The starting design is an antibody Fv modelled against a PepSY domain-containing protein from Chloroflexota. Every structure and outcome described here is a model's prediction, untested by experiment.

Target: MDPKTIKSISAQIYRQFPEMSGIAPKVRARPVPESQRAFKKPAAPTYLLNYQTKAALPEGKSISRWVRVVVDAQGKIIKITTSH

Starting design: VH: EVQLQESGPSLVKPSQTLSLTCSVTGDSNPYFETSWIRKFPGNKLEYMGYIVSSGRTYYHPSLKSRISITRDTSKNQYYLQLNSVTTEDTATYYCARDNLAYWGQGTSVTVSS VL: DIVLTQSPATLSVTPGDSVSLSCRASQSVSFFLHWYQQKSHESPRLLIKYADTLESGIPSRFSGSGSGTDFTLSINSVETEDFGMYFCQQDKSDPFTFGGGTKLEIK

Co-folded model of the target and the binder:
């Protein structure tokens, strides 16, 4: 996945989740498991972009905050999940 | 397939509140940004603001004192309120989705006595 | 606010001509520049996203180029359905802004 596509996805994510601004995602390719479902395969693998930061809690504690974005080979956002 | 439809009054009197609804049908995209754009007479486009999937909003600074964008996620509807309108608010109003890839048909609003 | 200046304001051509439309930003928008077509009584239609990426379903005679402040939409061999308004739009910085448009009309 090229850097321009990562920057364009990230700009969209930073608008949705301003707490992630400036965080570079970890990127992984992920094929859809075929053995679990009867459906048409995508033409190319999808990608997972993981944006992660820490949120401060009282008493000096912290909790991990993450946004995980699944995109197709053209960089179209398919799914977003969050830590909440 | 995603479809957007604007609805609301076509005529509003000065000093009143303009209220518009954007109804979204079809498969929902995991990216929930919904935007309001207007086109003035003379073909000038203005980006008014957006609401994201979390409910957080952004408003154009020139409108911030008068605009409200809200939603009802159970109905998949998005609302524009513009308070204290003047004749300068006469425009065609559009809602759009997915970074302005999908647009409604637009609804023409005239502000006149 | 980032001002987008489109030129020319009007472009008169014969079908089959190749044309280029300019959009100039008052400050860098990197590649966060998009092109739309709007015909009379229609909603805007996205043509080019992120300066040079053709939207799905848009004819290949449309292309985009540029980065930073200077951007070009090119139409190779204009067809009769291509006449209408063309707008550039940036989403690099809030507020998002549109250019003033270029009218493509038949000579």

Numbering runs sequentially along each chain, rather than by an antibody scheme. The light chain lies along a helical stretch of the target, meeting K4, K7, S8 and A11. Both chains surround target R15, and the heavy chain also reaches Q12, Q16, P18 and the strand residue I80. Each mutant is compared with the template, the best design so far, which is initially the starting design.

What does light-chain F32M do in CDR-L1? It is predicted to diminish binding. F32 rests against target A11, whereas the mutant cannot be placed reliably. A flat, rigid ring may cover that small side chain better than flexible methionine does.

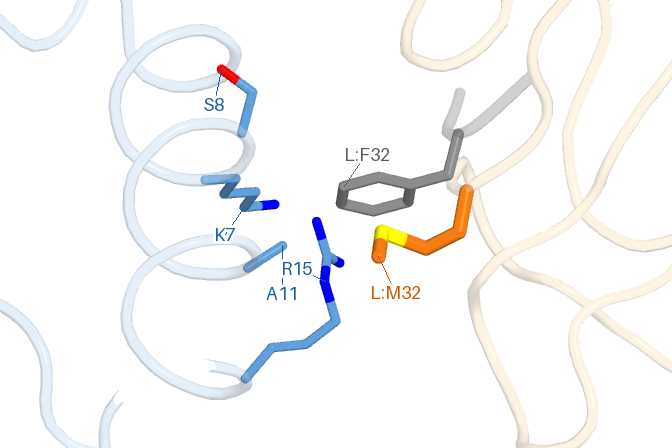
Light-chain F32M near target K7, S8, A11 and R15, with the old side chain gray, the new one orange and target residues blue. These views use one predicted model apiece and draw its polar contacts as dashes; the discussion ignores those that don't recur across predictions.

How does light-chain F31R fare, next door? Computed binding goes down sharply. F31 lies against target K4 and K7, and no dependable pose emerges with arginine. Ring packing on the lysines' hydrocarbon stems may matter, and a positive charge could repel their tips.

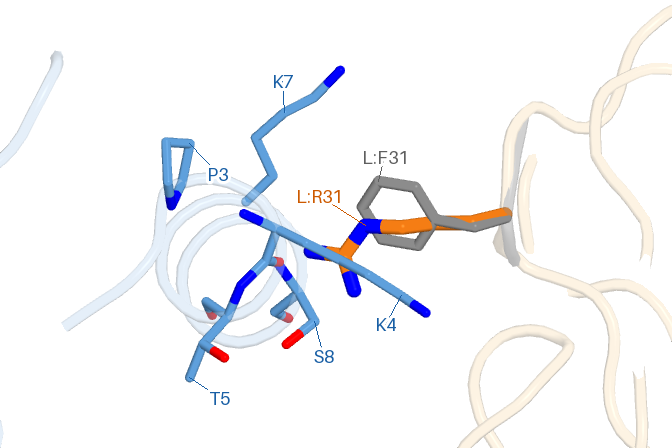
Light-chain F31R, laid onto the earlier design's pose, near target K4, K7 and S8.

What happens when heavy-chain V52P accompanies light-chain F96W? The modelled interaction gets much weaker. V52, in CDR-H2, touches target Q16, while F96, in CDR-L3, leans on R15. Proline constrains the backbone and tryptophan adds bulk, but the mutant's placement is uncertain and neither can be singled out.

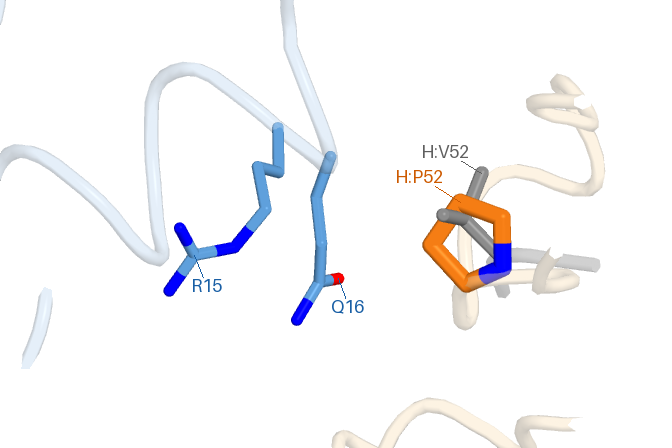
Heavy-chain V52P near target R15 and Q16.

What is the effect of heavy-chain N99G in CDR-H3? The predicted effect is negative. N99 hydrogen-bonds to target Q12 and R15 and lies against Q12. Glycine has no side chain to do this and may loosen the loop, which could explain why the pose becomes doubtful.

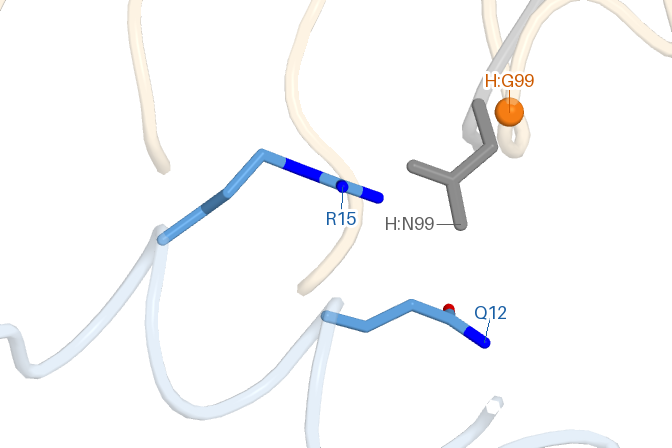
Heavy-chain N99G near target Q12 and R15.

How does light-chain F31Y compare? It is predicted to weaken binding greatly. Tyrosine keeps the ring that meets target K4 and K7, yet no convincing pose results. As with arginine, a longer, more polar side chain may fit poorly, though the contacts do not explain so large a loss.

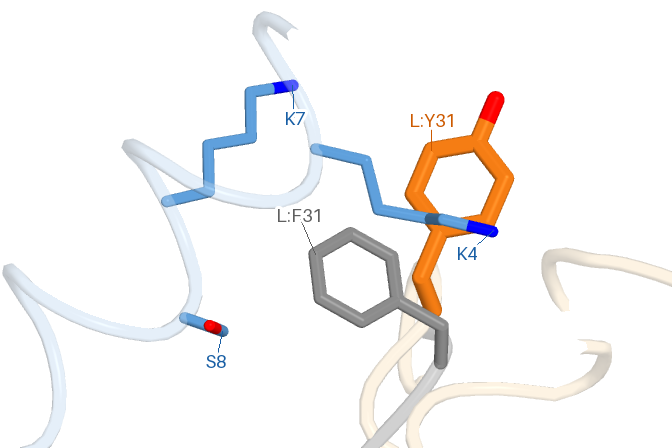
Light-chain F31Y near target K4, K7 and S8.

What comes of pairing heavy-chain V52I with light-chain F96V? Computed binding falls steeply. Isoleucine enlarges the side chain beside target Q16, and valine removes the ring beside R15. The model cannot settle on an arrangement, and this mutant alone cannot separate the two effects.

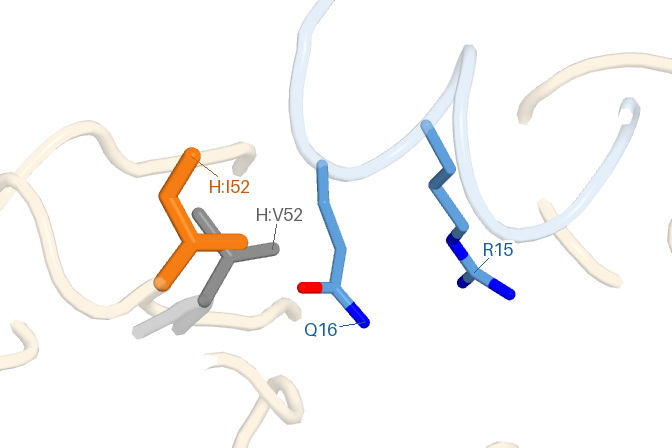
Heavy-chain V52I near target R15 and Q16.

And light-chain F96E on its own? The predicted effect is strongly negative. Glutamate could in principle pair with target R15, but the mutant docks unreliably. Since tryptophan and valine also appear in much weaker mutants, this position probably needs phenylalanine's particular size and shape.

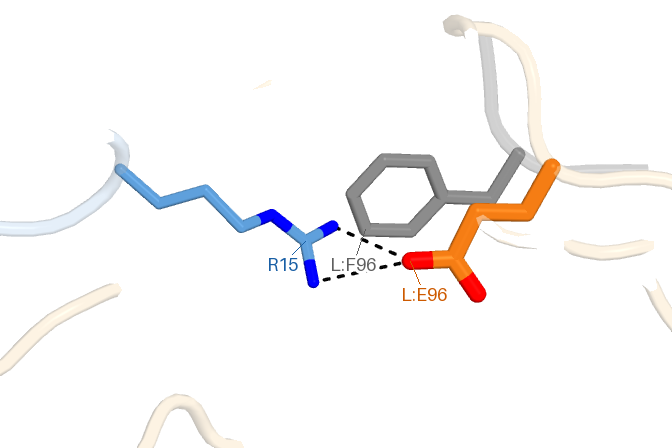
Light-chain F96E near target R15.

What do heavy-chain P30Y and Y31T do together in CDR-H1? The modelled interaction gets weaker. P30 has no lasting contact, whereas Y31 lies against target Q16 and I80. The mutant's pose is unresolved, and either the lost ring or a reshaped loop could be responsible.

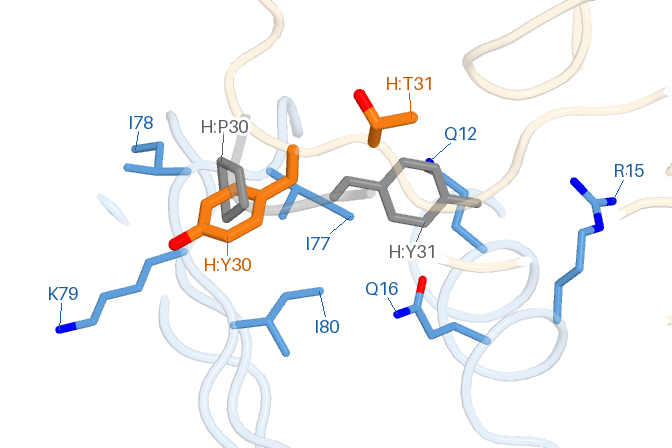
Heavy-chain P30Y and Y31T near target Q16, I80 and their neighbors.

What follows from light-chain T53R in CDR-L2? It is predicted to boost binding. Threonine only grazes target K4, but arginine forms a salt bridge with D2 and a hydrogen bond with T5. Its length and charge appear to suit the acidic spot just before the helix. This mutant becomes the template.

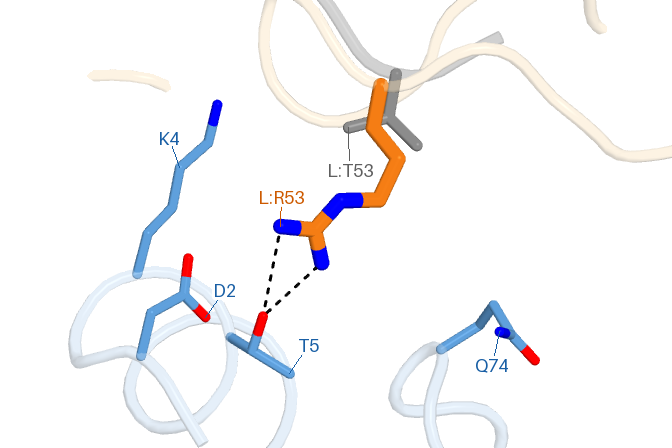
Light-chain T53R near target D2, K4 and T5.

How does heavy-chain P30I with light-chain D52W turn out? Computed binding goes down. Heavy-chain position 30 still makes no regular contact. Light-chain W52 trades a salt bridge with target K4 for packing, and light-chain Y50 loses its backbone hydrogen bond to K4. Heavy-chain Y31 newly touches T82, and light-chain F32 reaches K7. The lost polar contacts are a plausible cause, though neither substitution is isolated.

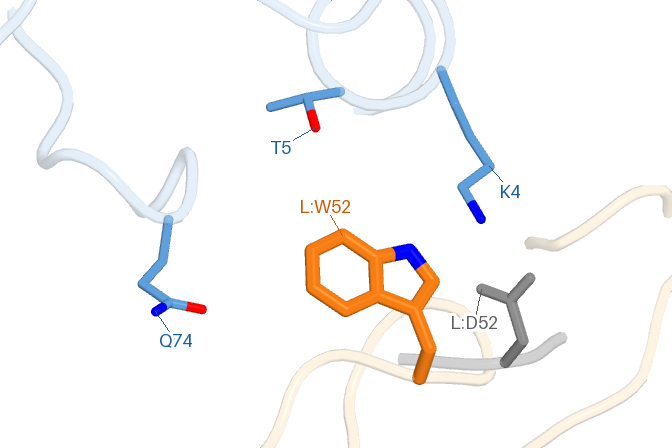
Light-chain D52W near target K4, T5 and Q74.

What does heavy-chain V52S change? It is predicted to weaken binding. Serine gives up valine's packing on target Q16, and heavy-chain S53 loses its backbone hydrogen bond there, although light-chain F31 gains contact with S8. Valine's nonpolar bulk may help hold this loop against Q16.

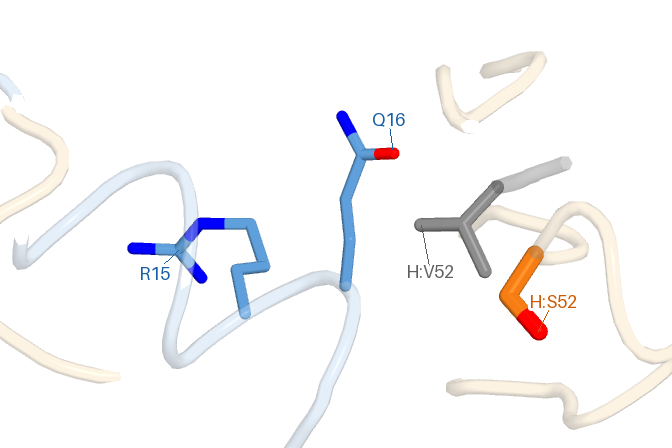
Heavy-chain V52S near target R15 and Q16.

What about heavy-chain V52I alone? Predicted binding is essentially unchanged, and the template stays. Isoleucine still touches target Q16, and light-chain F31 picks up S8, while heavy-chain E33 loses its salt bridge to R15 and heavy-chain R56 leaves P18. This tolerance points to F96V as the main problem in the earlier pair, though the template then was different.

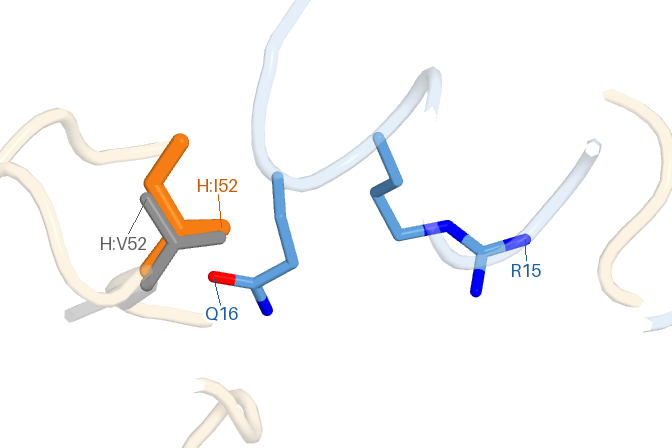
Heavy-chain V52I near target R15 and Q16.

How do heavy-chain E33Y and light-chain F32D behave together? The modelled interaction becomes far weaker, and the pose uncertain. Tyrosine cannot reproduce E33's salt bridge with target R15, and aspartate puts a charge where a ring covered A11. Either could contribute.

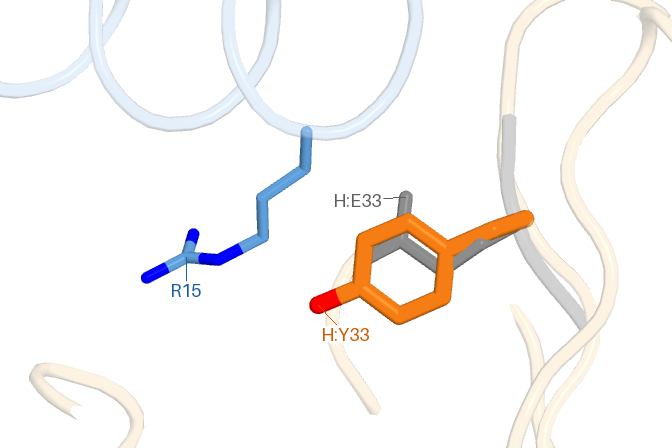
Heavy-chain E33Y near target R15.

What results from light-chain S30D with D91Q? The predicted effect is positive. S30, in CDR-L1, has no consistent contact, while D30 brushes target K7. In CDR-L3, D91 began in a salt bridge with R15 but only skims it in this template, as does Q91. Heavy-chain N99 loses its hydrogen bond to Q12. Attraction to K7 may help, but these contacts neither explain the gain well nor credit one substitution. Both enter the template.

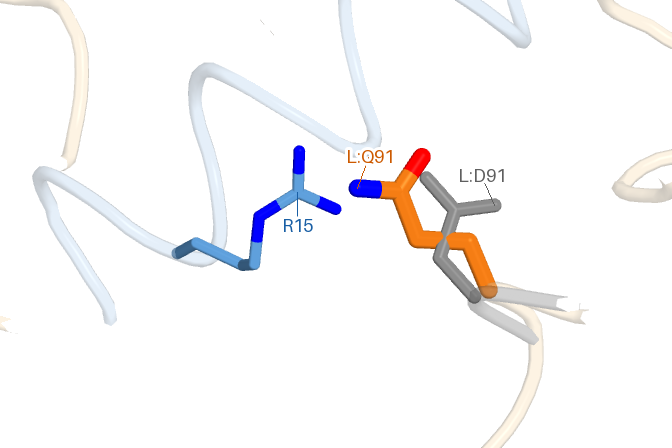
Light-chain D91Q near target R15.

What does light-chain F32N do? Computed binding drops markedly. Small, polar asparagine replaces the ring on target A11, and no trustworthy pose remains. Taken with the methionine and aspartate mutants, this suggests a need for a broad nonpolar face.

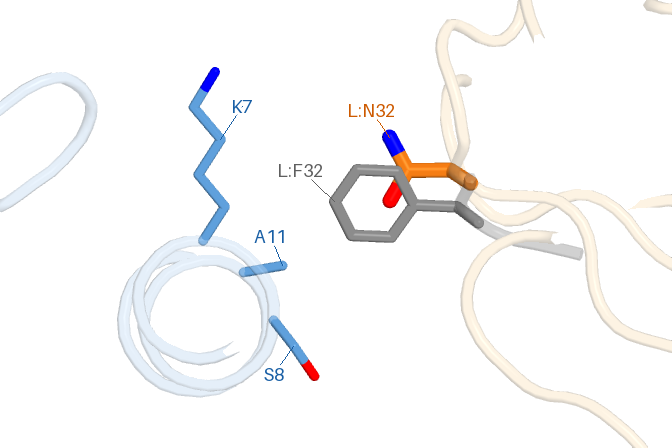
Light-chain F32N near target K7, S8 and A11.

How does heavy-chain Y50Q fare in CDR-H2? It is predicted to strengthen binding. Y50 by now scarcely meets target R15, whereas glutamine hydrogen-bonds to it. Heavy-chain Y31 gains I78 and K79 but leaves F17, and heavy-chain F32 reaches K76. Heavy-chain E33 loses its R15 salt bridge, and heavy-chain S53 its backbone bond to Q16. The gain may reflect both the new bond and this resettling. The substitution joins the template.

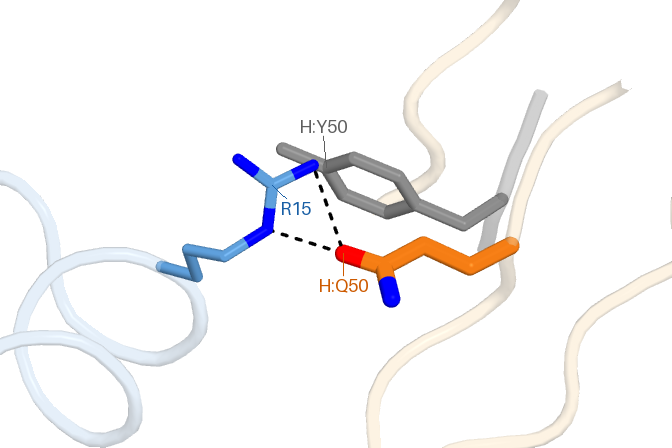
Heavy-chain Y50Q near target R15.

The best design overall carries light-chain S30D, T53R and D91Q with heavy-chain Y50Q. Its predicted binding is far stronger than the starting design's, and its interface is modelled with confidence.

Best design: VH: EVQLQESGPSLVKPSQTLSLTCSVTGDSNPYFETSWIRKFPGNKLEYMGQIVSSGRTYYHPSLKSRISITRDTSKNQYYLQLNSVTTEDTATYYCARDNLAYWGQGTSVTVSS VL: DIVLTQSPATLSVTPGDSVSLSCRASQSVDFFLHWYQQKSHESPRLLIKYADRLESGIPSRFSGSGSGTDFTLSINSVETEDFGMYFCQQQKSDPFTFGGGTKLEIK

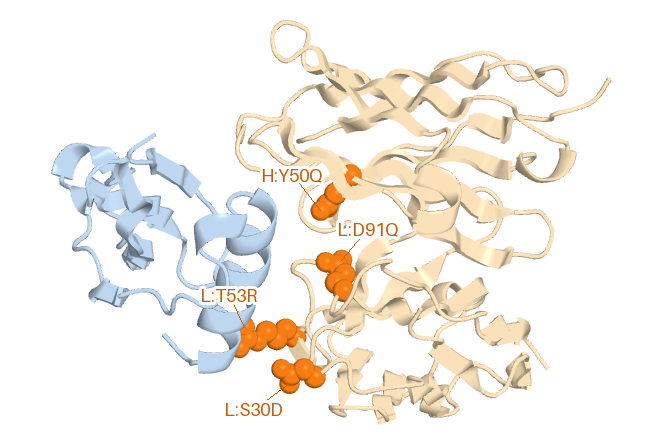
The whole final complex, with the target pale blue, the binder pale orange and side chains that differ from the start as orange spheres.

Against this target, the predictions favor phenylalanine at light-chain 31, 32 and 96, covering K4, K7, A11 and R15. Around those rings they favor matched charges: in the best design, light-chain R53 pairs with target D2, D52 with K4, D30 with K7 and D94 with R15. On the heavy chain, they favor amides at 50 and 99 for hydrogen bonds to R15 and Q12, and valine or isoleucine at 52 against Q16. Heavy-chain Y31, which spans target I77 to I80, also seems worth keeping.

They disfavor replacing those light-chain rings, even with tyrosine at 31 or a complementary charge at 96, and shrinking heavy-chain 52 or 99. The predicted gains come from giving charged or hydrogen-bonding side chains to positions that make little contact in the template, while keeping the established packing.